The target is an anti-sigma factor antagonist from Streptomyces.

Target sequence: MNPLAARGPHRVTLATRADCTVITLTGDMDLDHVGPLRTALQEACAAPTAPERVVIDLSRLDFCDSAGLNALLHARSLCEQHRRTLTLTDPGPQFYRLLRITGTDALFDLSYPGTPDGSPDAAR

Starting binder sequence: SVEEEIDRFLQEVFNEFRRRFPGLSSDDLFVIHALFATAKIHRRLGLDGASPDAIVERVRELMREELSPSVIREVGDAVIDGVRRIIEFVKERQ

This is the structural model for those sequences.
């Protein structure tokens, strides 16, 4: 394991649960910070014993630019390559608007854990 | 990596744009950054058959939806120039 994968105490953390791997993003996800995310995704998607479901928790993400979004789109491809599923949970207003403008909201499985069906309920 | 190269180039184009137009609001700048990202993402993900002109037309639609007419008059040409530079940079690396 790369000890720098979670650089800073709370930017990218990875936790394995019973049936999923949860990657939590905190603060900013920009060009200087996507490295730890990419490392966490390799662990979550490529490890032979990793659970099938990968969840990226966005509830603590304050800002995401095109570098961050590109890393998440790459995550989508990486999970598909390794037959994993990817869900993004609790996108905040800034991130959700970025998805709508870029036309990429339909490319992700968006979930709000407080809703029964996992739909992006903030727009309702 | 190629992804990091593309992301750095996009950021450089955006930083040049921000310096050229220092009076833009932070919301306008967020929108414009997202428009640059739209160009990169649509080209990079292989919306197969999406030409540079088709991507530019999408960006023009988004500008009309997200920016005021006065902002578009001030910066619209520069946004399209940045979009085209990003599209070309991505093409060179696919």

All structures and outcomes here are computed, with each verdict coming from a structure prediction model's rating of the interface and none from an experiment.

## Mutant 1: A34R

A34R, in binder helix 2, is predicted to impair binding severely. The starting alanine rests against target I101, whereas the arginine mutant cannot be placed on the target with any confidence. A long, charged side chain probably does not fit against this nonpolar patch. The starting design remains the current lead.

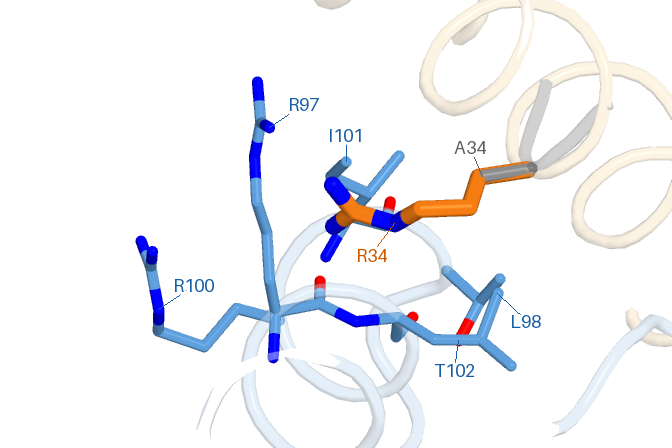
A34R laid onto the earlier pose near target R97, L98, R100, I101 and T102, with the old side chain gray, the new one orange and target residues blue. Here and below, any dashes link polar atoms that lie close in one sampled model; a bond that most other predictions lack is treated as absent in the text.

## Mutant 2: A34G

With A34G, computed binding hardly moves. Removing the methyl group loosens the contact with target I101, and glycine only grazes that residue, L98 and T102. Together with the arginine result, this suggests that staying small matters more here than the packing alanine supplies. A34 stays.

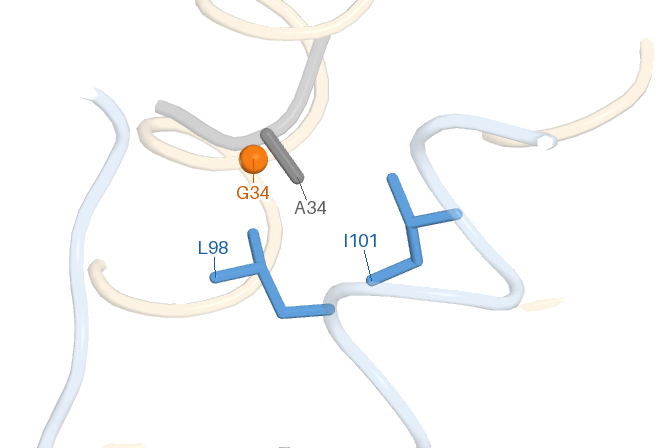
A34G beside target L98 and I101.

## Mutant 3: H42Y

H42Y ranks higher than the starting design. The histidine, in helix 2, hydrogen-bonds to the backbone of target T102, while tyrosine makes only glancing contact with T102 and G103. Binder A37 also loses its packing against target S66, and binder I41 against target L69 and T102. These losses do not explain the gain. The mutant becomes the current lead.

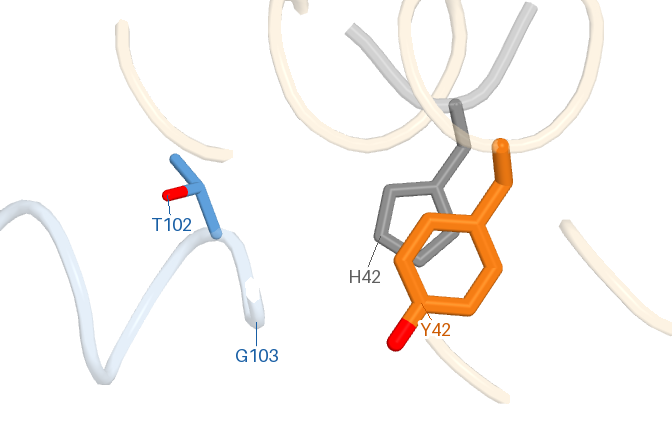
H42Y next to target T102 and G103.

## Mutant 4: H33L

Computed binding goes down sharply with H33L. In the current lead, this helix 2 histidine lies against target S66 and makes a backbone hydrogen bond with it. Leucine merely brushes target F63 and D65, and the binder shifts: its D7 and K40 lose their contacts with target N70, and its Q11 leaves target L31. A nonpolar side chain seems poorly suited to holding the helix at this polar spot. The change is dropped.

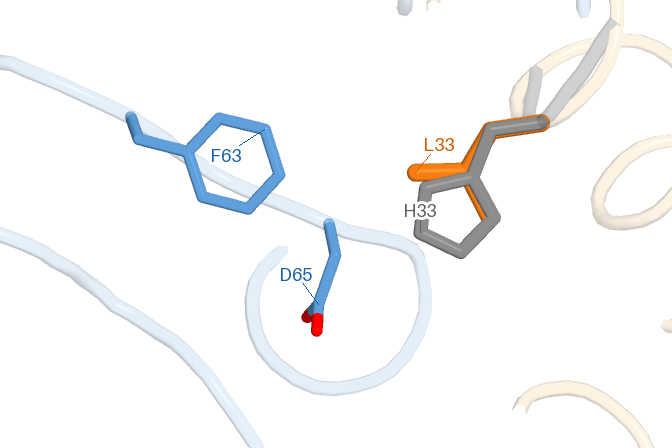
H33L near target F63 and D65, with the old binder laid onto the new pose.

## Mutant 5: Q11R, H33R, A34L, M63I

The combination of Q11R, H33R, A34L and M63I is far inferior to the current lead by the score. Beforehand, binder Q11, H33 and A34 meet target L31, S66 and I101 respectively, while M63 in helix 3 has no persistent partner. The mutant yields no reliable complex. Extra bulk at 34 is a plausible cause, given A34R, but no single change can be blamed. None is kept.

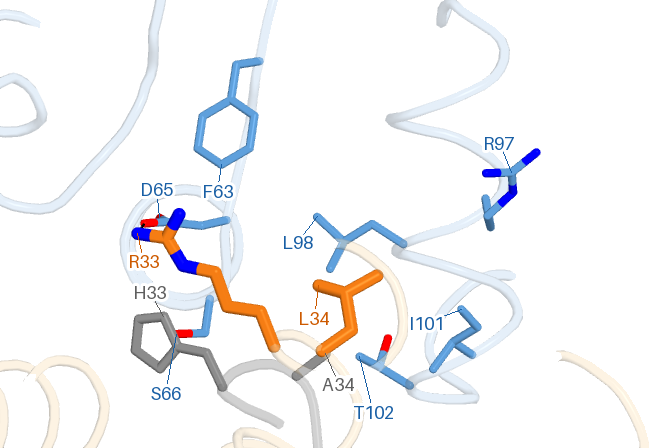
A34L and H33R among target F63, D65, S66, R97, L98, I101 and T102.

## Mutant 6: H33D

H33D is predicted to improve binding. Aspartate stays against target S66, as histidine does, and hydrogen-bonds to both its backbone and its side chain. Binder I41 also regains contact with target T102. A short carboxylate is a good acceptor for a backbone NH and a serine hydroxyl, and that fit apparently outweighs the nearby negative charge of target D65. The current lead now carries H33D and H42Y.

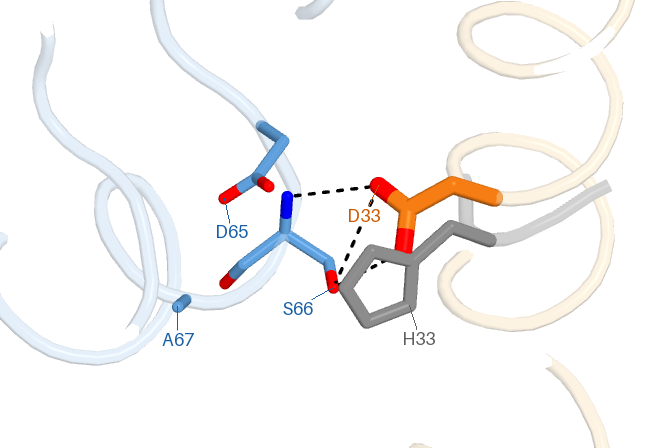
H33D with target D65, S66 and A67.

## Mutant 7: Q11S

Q11S ranks about level with the current lead. The helix 1 glutamine leans on target L31, which the shorter serine scarcely reaches. That contact appears to contribute little, and Q11 is retained.

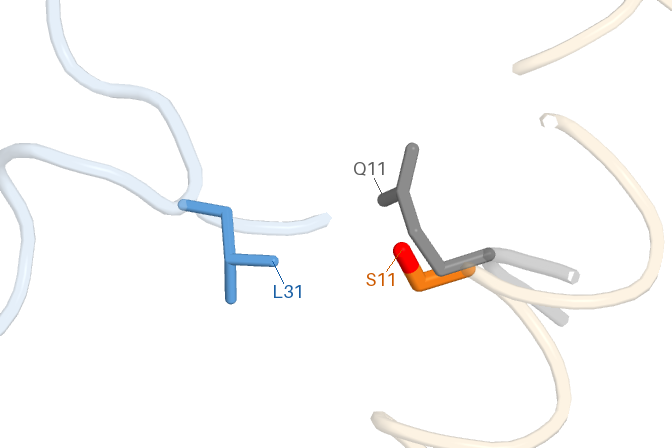
Q11S beside target L31.

## Mutant 8: E3D

E3D leaves predicted binding essentially unchanged. In the starting design, this helix 1 glutamate forms a salt bridge with target R38, but in the current lead it has no stable partner, and neither does aspartate. Shortening an unengaged acid seems to be of little consequence. The change is not adopted here.

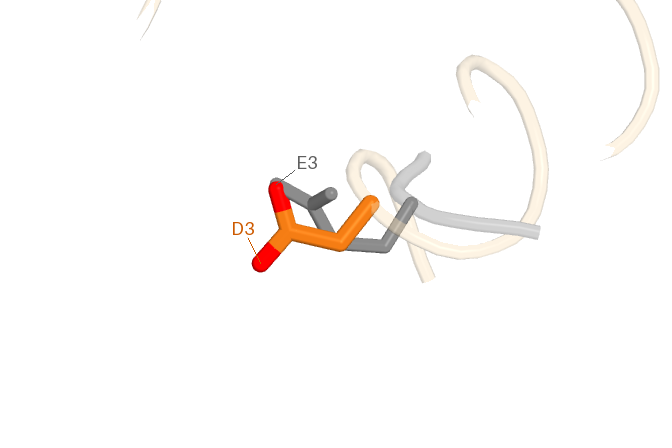
E3D, with no target residue close enough to draw.

## Mutant 9: V75I

By the score, V75I is neither superior nor inferior. The position lies in binder helix 4, where neither valine nor isoleucine holds a contact with the target, so the added carbon presumably has nothing to offer the interface. The current lead stands.

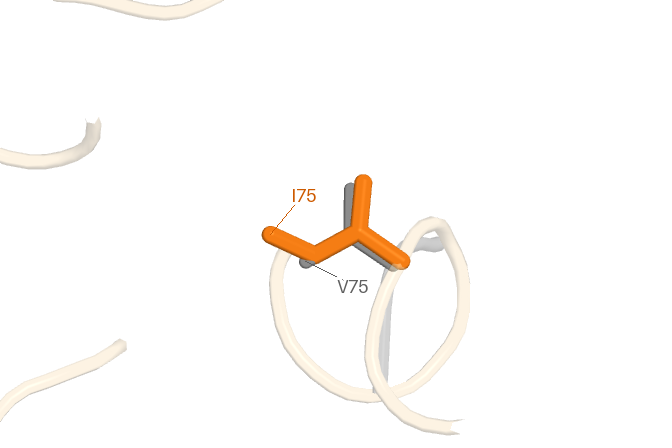
V75I, with no target residue within drawing range.

## Mutant 10: E3D, F14V, I32V, Y42H

Computed binding goes up when E3D, F14V, I32V and Y42H are made together. The restored histidine recovers its hydrogen bond to the backbone of target T102, a residue tyrosine only skims. Binder positions 3, 14 and 32 have no lasting target contact before or after. Elsewhere, binder Q11 gains a hydrogen bond to target S66, binder D33 settles against target D65, and binder I41 trades target T102 for L69.

The recovered bond cannot simply take the credit, since tyrosine outranks histidine in mutant 3. The smaller side chains at 14 and 32 might alter how the helices sit, but this is not isolated. All four changes pass into the current lead, alongside D33.

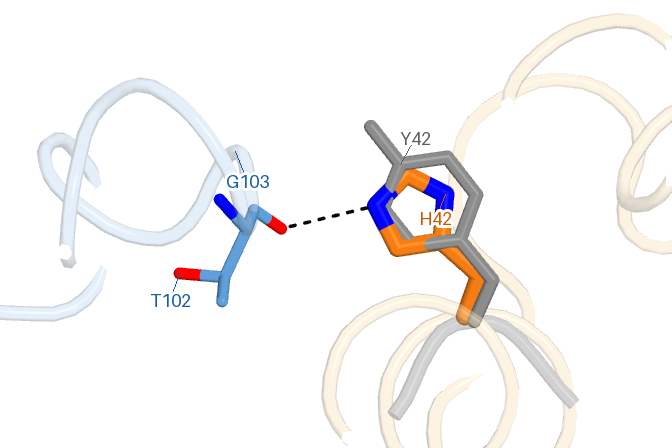
Y42H next to target T102 and G103.

## Mutant 11: D33K

D33K ranks far lower than the current lead. Lysine forms a salt bridge with target D65 but gives up aspartate's packing and hydrogen bonds with target S66. Binder Q11 also loses its bond to S66 and binder D7 leaves target N70, although binder L47 now reaches target L107. Complementary charge apparently cannot replace a compact fit against the serine. D33 stays.

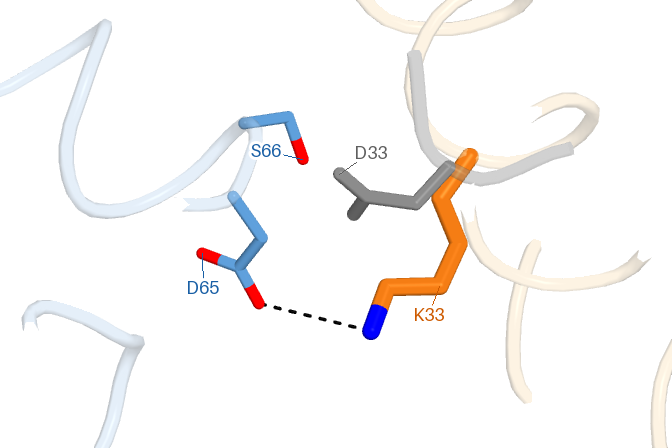
D33K with target D65 and S66.

## Mutant 12: A37Q

A37Q is predicted to impair binding. Like alanine, glutamine at this helix 2 site sits against target S66, and it adds contact with target T102 and a hydrogen bond to target N70. However, binder Q11 loses its bond to S66, and binder I41 comes off target L69. The larger side chain may gain its contacts by disturbing the surrounding fit. Alanine is kept.

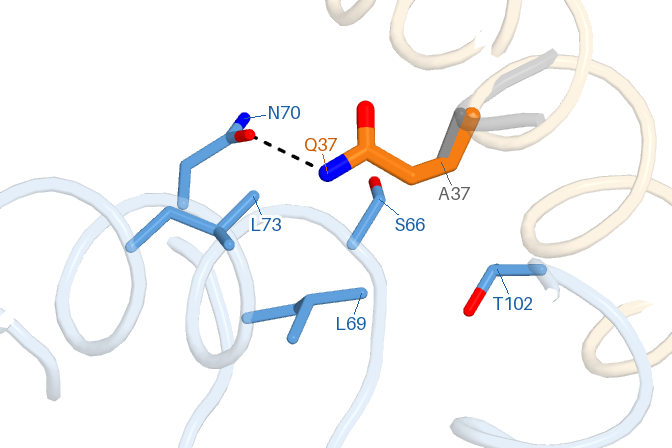
A37Q among target S66, L69, N70, L73 and T102.

## Mutant 13: D27M

Computed binding holds steady with D27M. The helix 2 aspartate forms a salt bridge with target R97, whereas methionine makes only faint contact with it. The ion pair seems dispensable, perhaps because water competes well for both charges. The change is not carried forward.

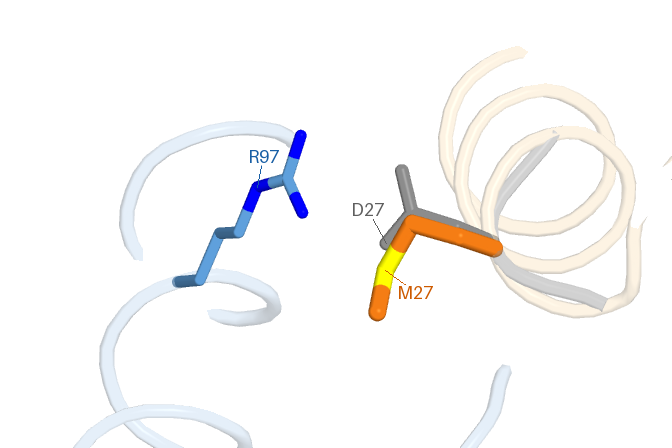
D27M beside target R97.

## Mutant 14: E66Y

E66Y is comparable to the current lead by the score. Glutamate, in binder helix 3, pairs with target R97 and R100 and lies against target I101. Tyrosine loses the salt bridges but rests on R97 and I101. Either its packing compensates or the bridges are worth little. E66 remains.

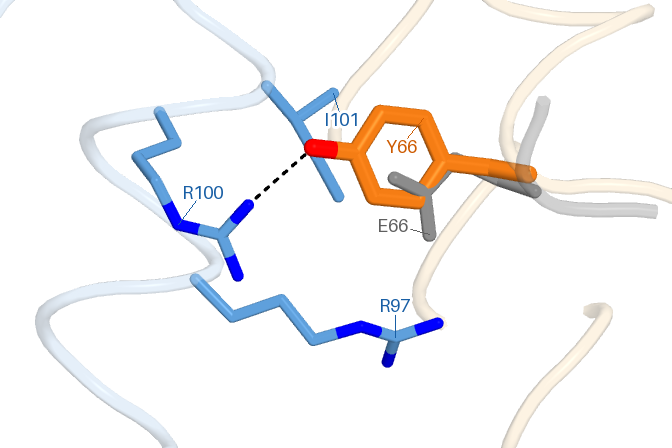
E66Y with target R97, R100 and I101.

## Mutant 15: E66K

The charge reversal E66K has no appreciable effect on predicted binding. The salt bridges to target R97 and R100 disappear, and lysine only grazes target I101. Binder L62 also loses contact with I101, and binder D33 with target D65. Since acidic, aromatic and basic residues rank alike, binder position 66 probably contributes little. The current lead is unchanged.

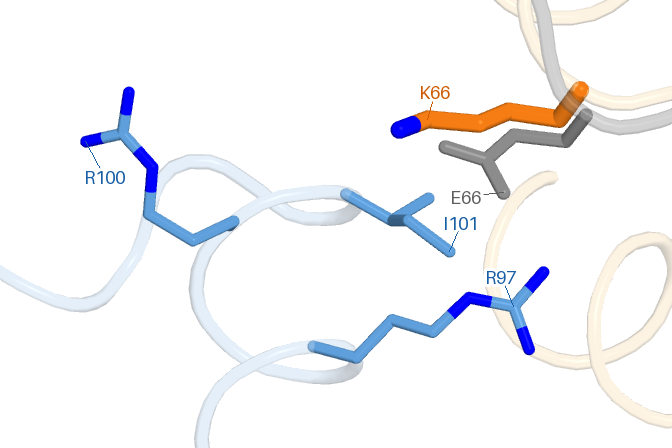
E66K with target R97, R100 and I101.

## Mutant 16: L47R

L47R ranks about the same as the current lead. This binder loop leucine just brushes target G103, and arginine finds no consistent partner. Binder I41 loses target L69, and binder H42 loses its bond to the backbone of target T102, which suggests that neither contact is essential. L47 is retained.

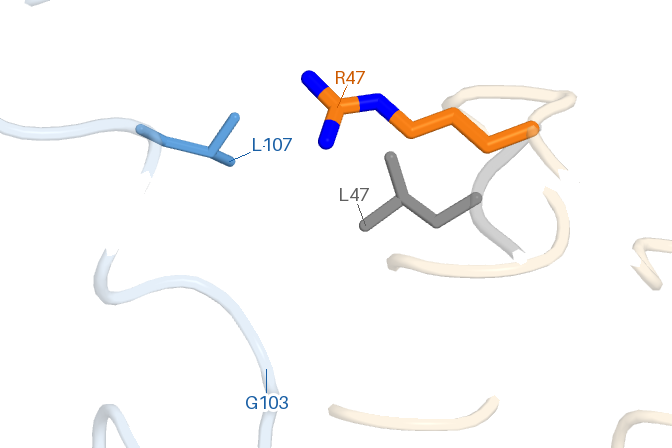
L47R near target G103 and L107.

## Mutant 17: D33H

With the reversion D33H, computed binding goes down. Histidine still touches target D65 and hydrogen-bonds to the backbone and side chain of target S66, but it no longer nestles against that serine. Binder Q11 loses both target L31 and S66, while binder I41 picks up target T102. Hydrogen bonding alone therefore does not seem to account for aspartate's advantage, and its compact shape may matter too. D33 is kept.

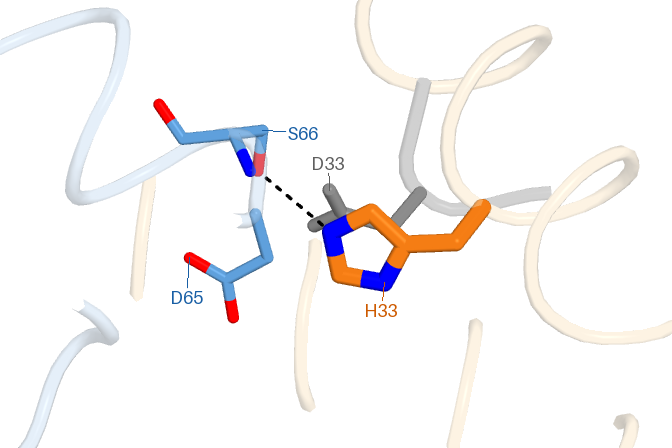
D33H with target D65 and S66.

## Mutant 18: Q11S

Q11S, repeated in the present background, is neutral by the score. This time glutamine has a hydrogen bond to target S66 as well as contact with target L31, and serine keeps only a light touch on L31. The bond appears expendable, so its loss is unlikely by itself to explain the lower ranks of D33K, A37Q and D33H. The current lead stands.

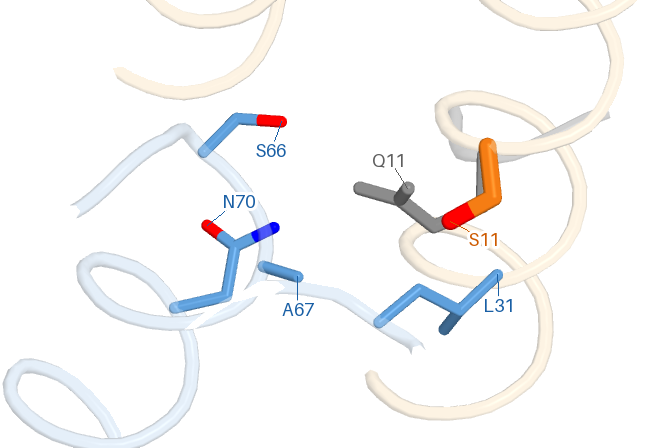
Q11S near target L31, S66, A67 and N70.

## Final design

The best design is mutant 10, which ranks far higher than the start and has a confidently predicted interface. Its net changes are E3D, F14V, I32V and H33D, with position 42 back at histidine.

Final binder sequence: SVDEEIDRFLQEVVNEFRRRFPGLSSDDLFVVDALFATAKIHRRLGLDGASPDAIVERVRELMREELSPSVIREVGDAVIDGVRRIIEFVKERQ

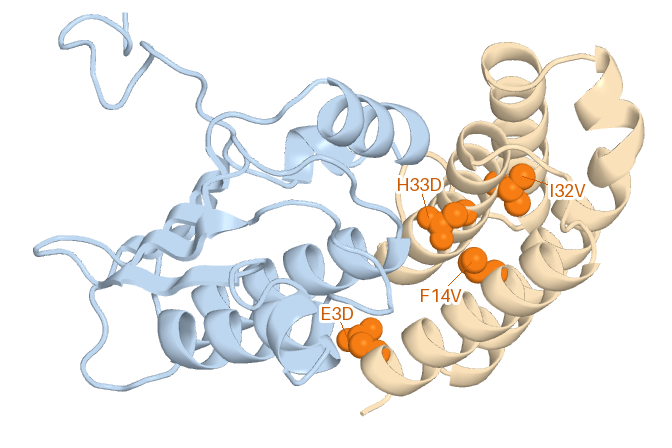
The whole final complex, with the target pale blue, the binder pale orange and the side chains that differ from the start as orange spheres.

## What the predictions favor

Binder helix 2 carries most of the modelled interface, and its positions 33, 34 and 37 are the most sensitive of those tested. At 33, the predictions favor aspartate, a short hydrogen-bond acceptor fitted against target S66, despite the neighboring target D65. Histidine ranks lower, and leucine and lysine sharply reduce computed binding. Small residues are favored at the other two sites: alanine or glycine at 34, facing target I101, and alanine at 37, facing target S66.

Around this center, binder F30 lies against target F63, Q94, R97 and L98, and binder I41 against target L69, L73 and T104. Binder T38 hydrogen-bonds to the backbone of target I101, and binder D7 and K40 engage target N70. These contacts suggest keeping hydrophobic side chains at 30 and 41 and polar ones at 7, 38 and 40, though no mutant changes them.

Binder positions 11, 27, 47 and 66 tolerate the substitutions tried, and both histidine and tyrosine at 42 appear in leads. Salt bridges to target R97 and R100 seem to add little predicted binding. Overall, the predictions favor keeping helix 2 close against the target, avoiding long side chains at 34 and 37, and not trading the fit at target S66 for a charge pair with target D65.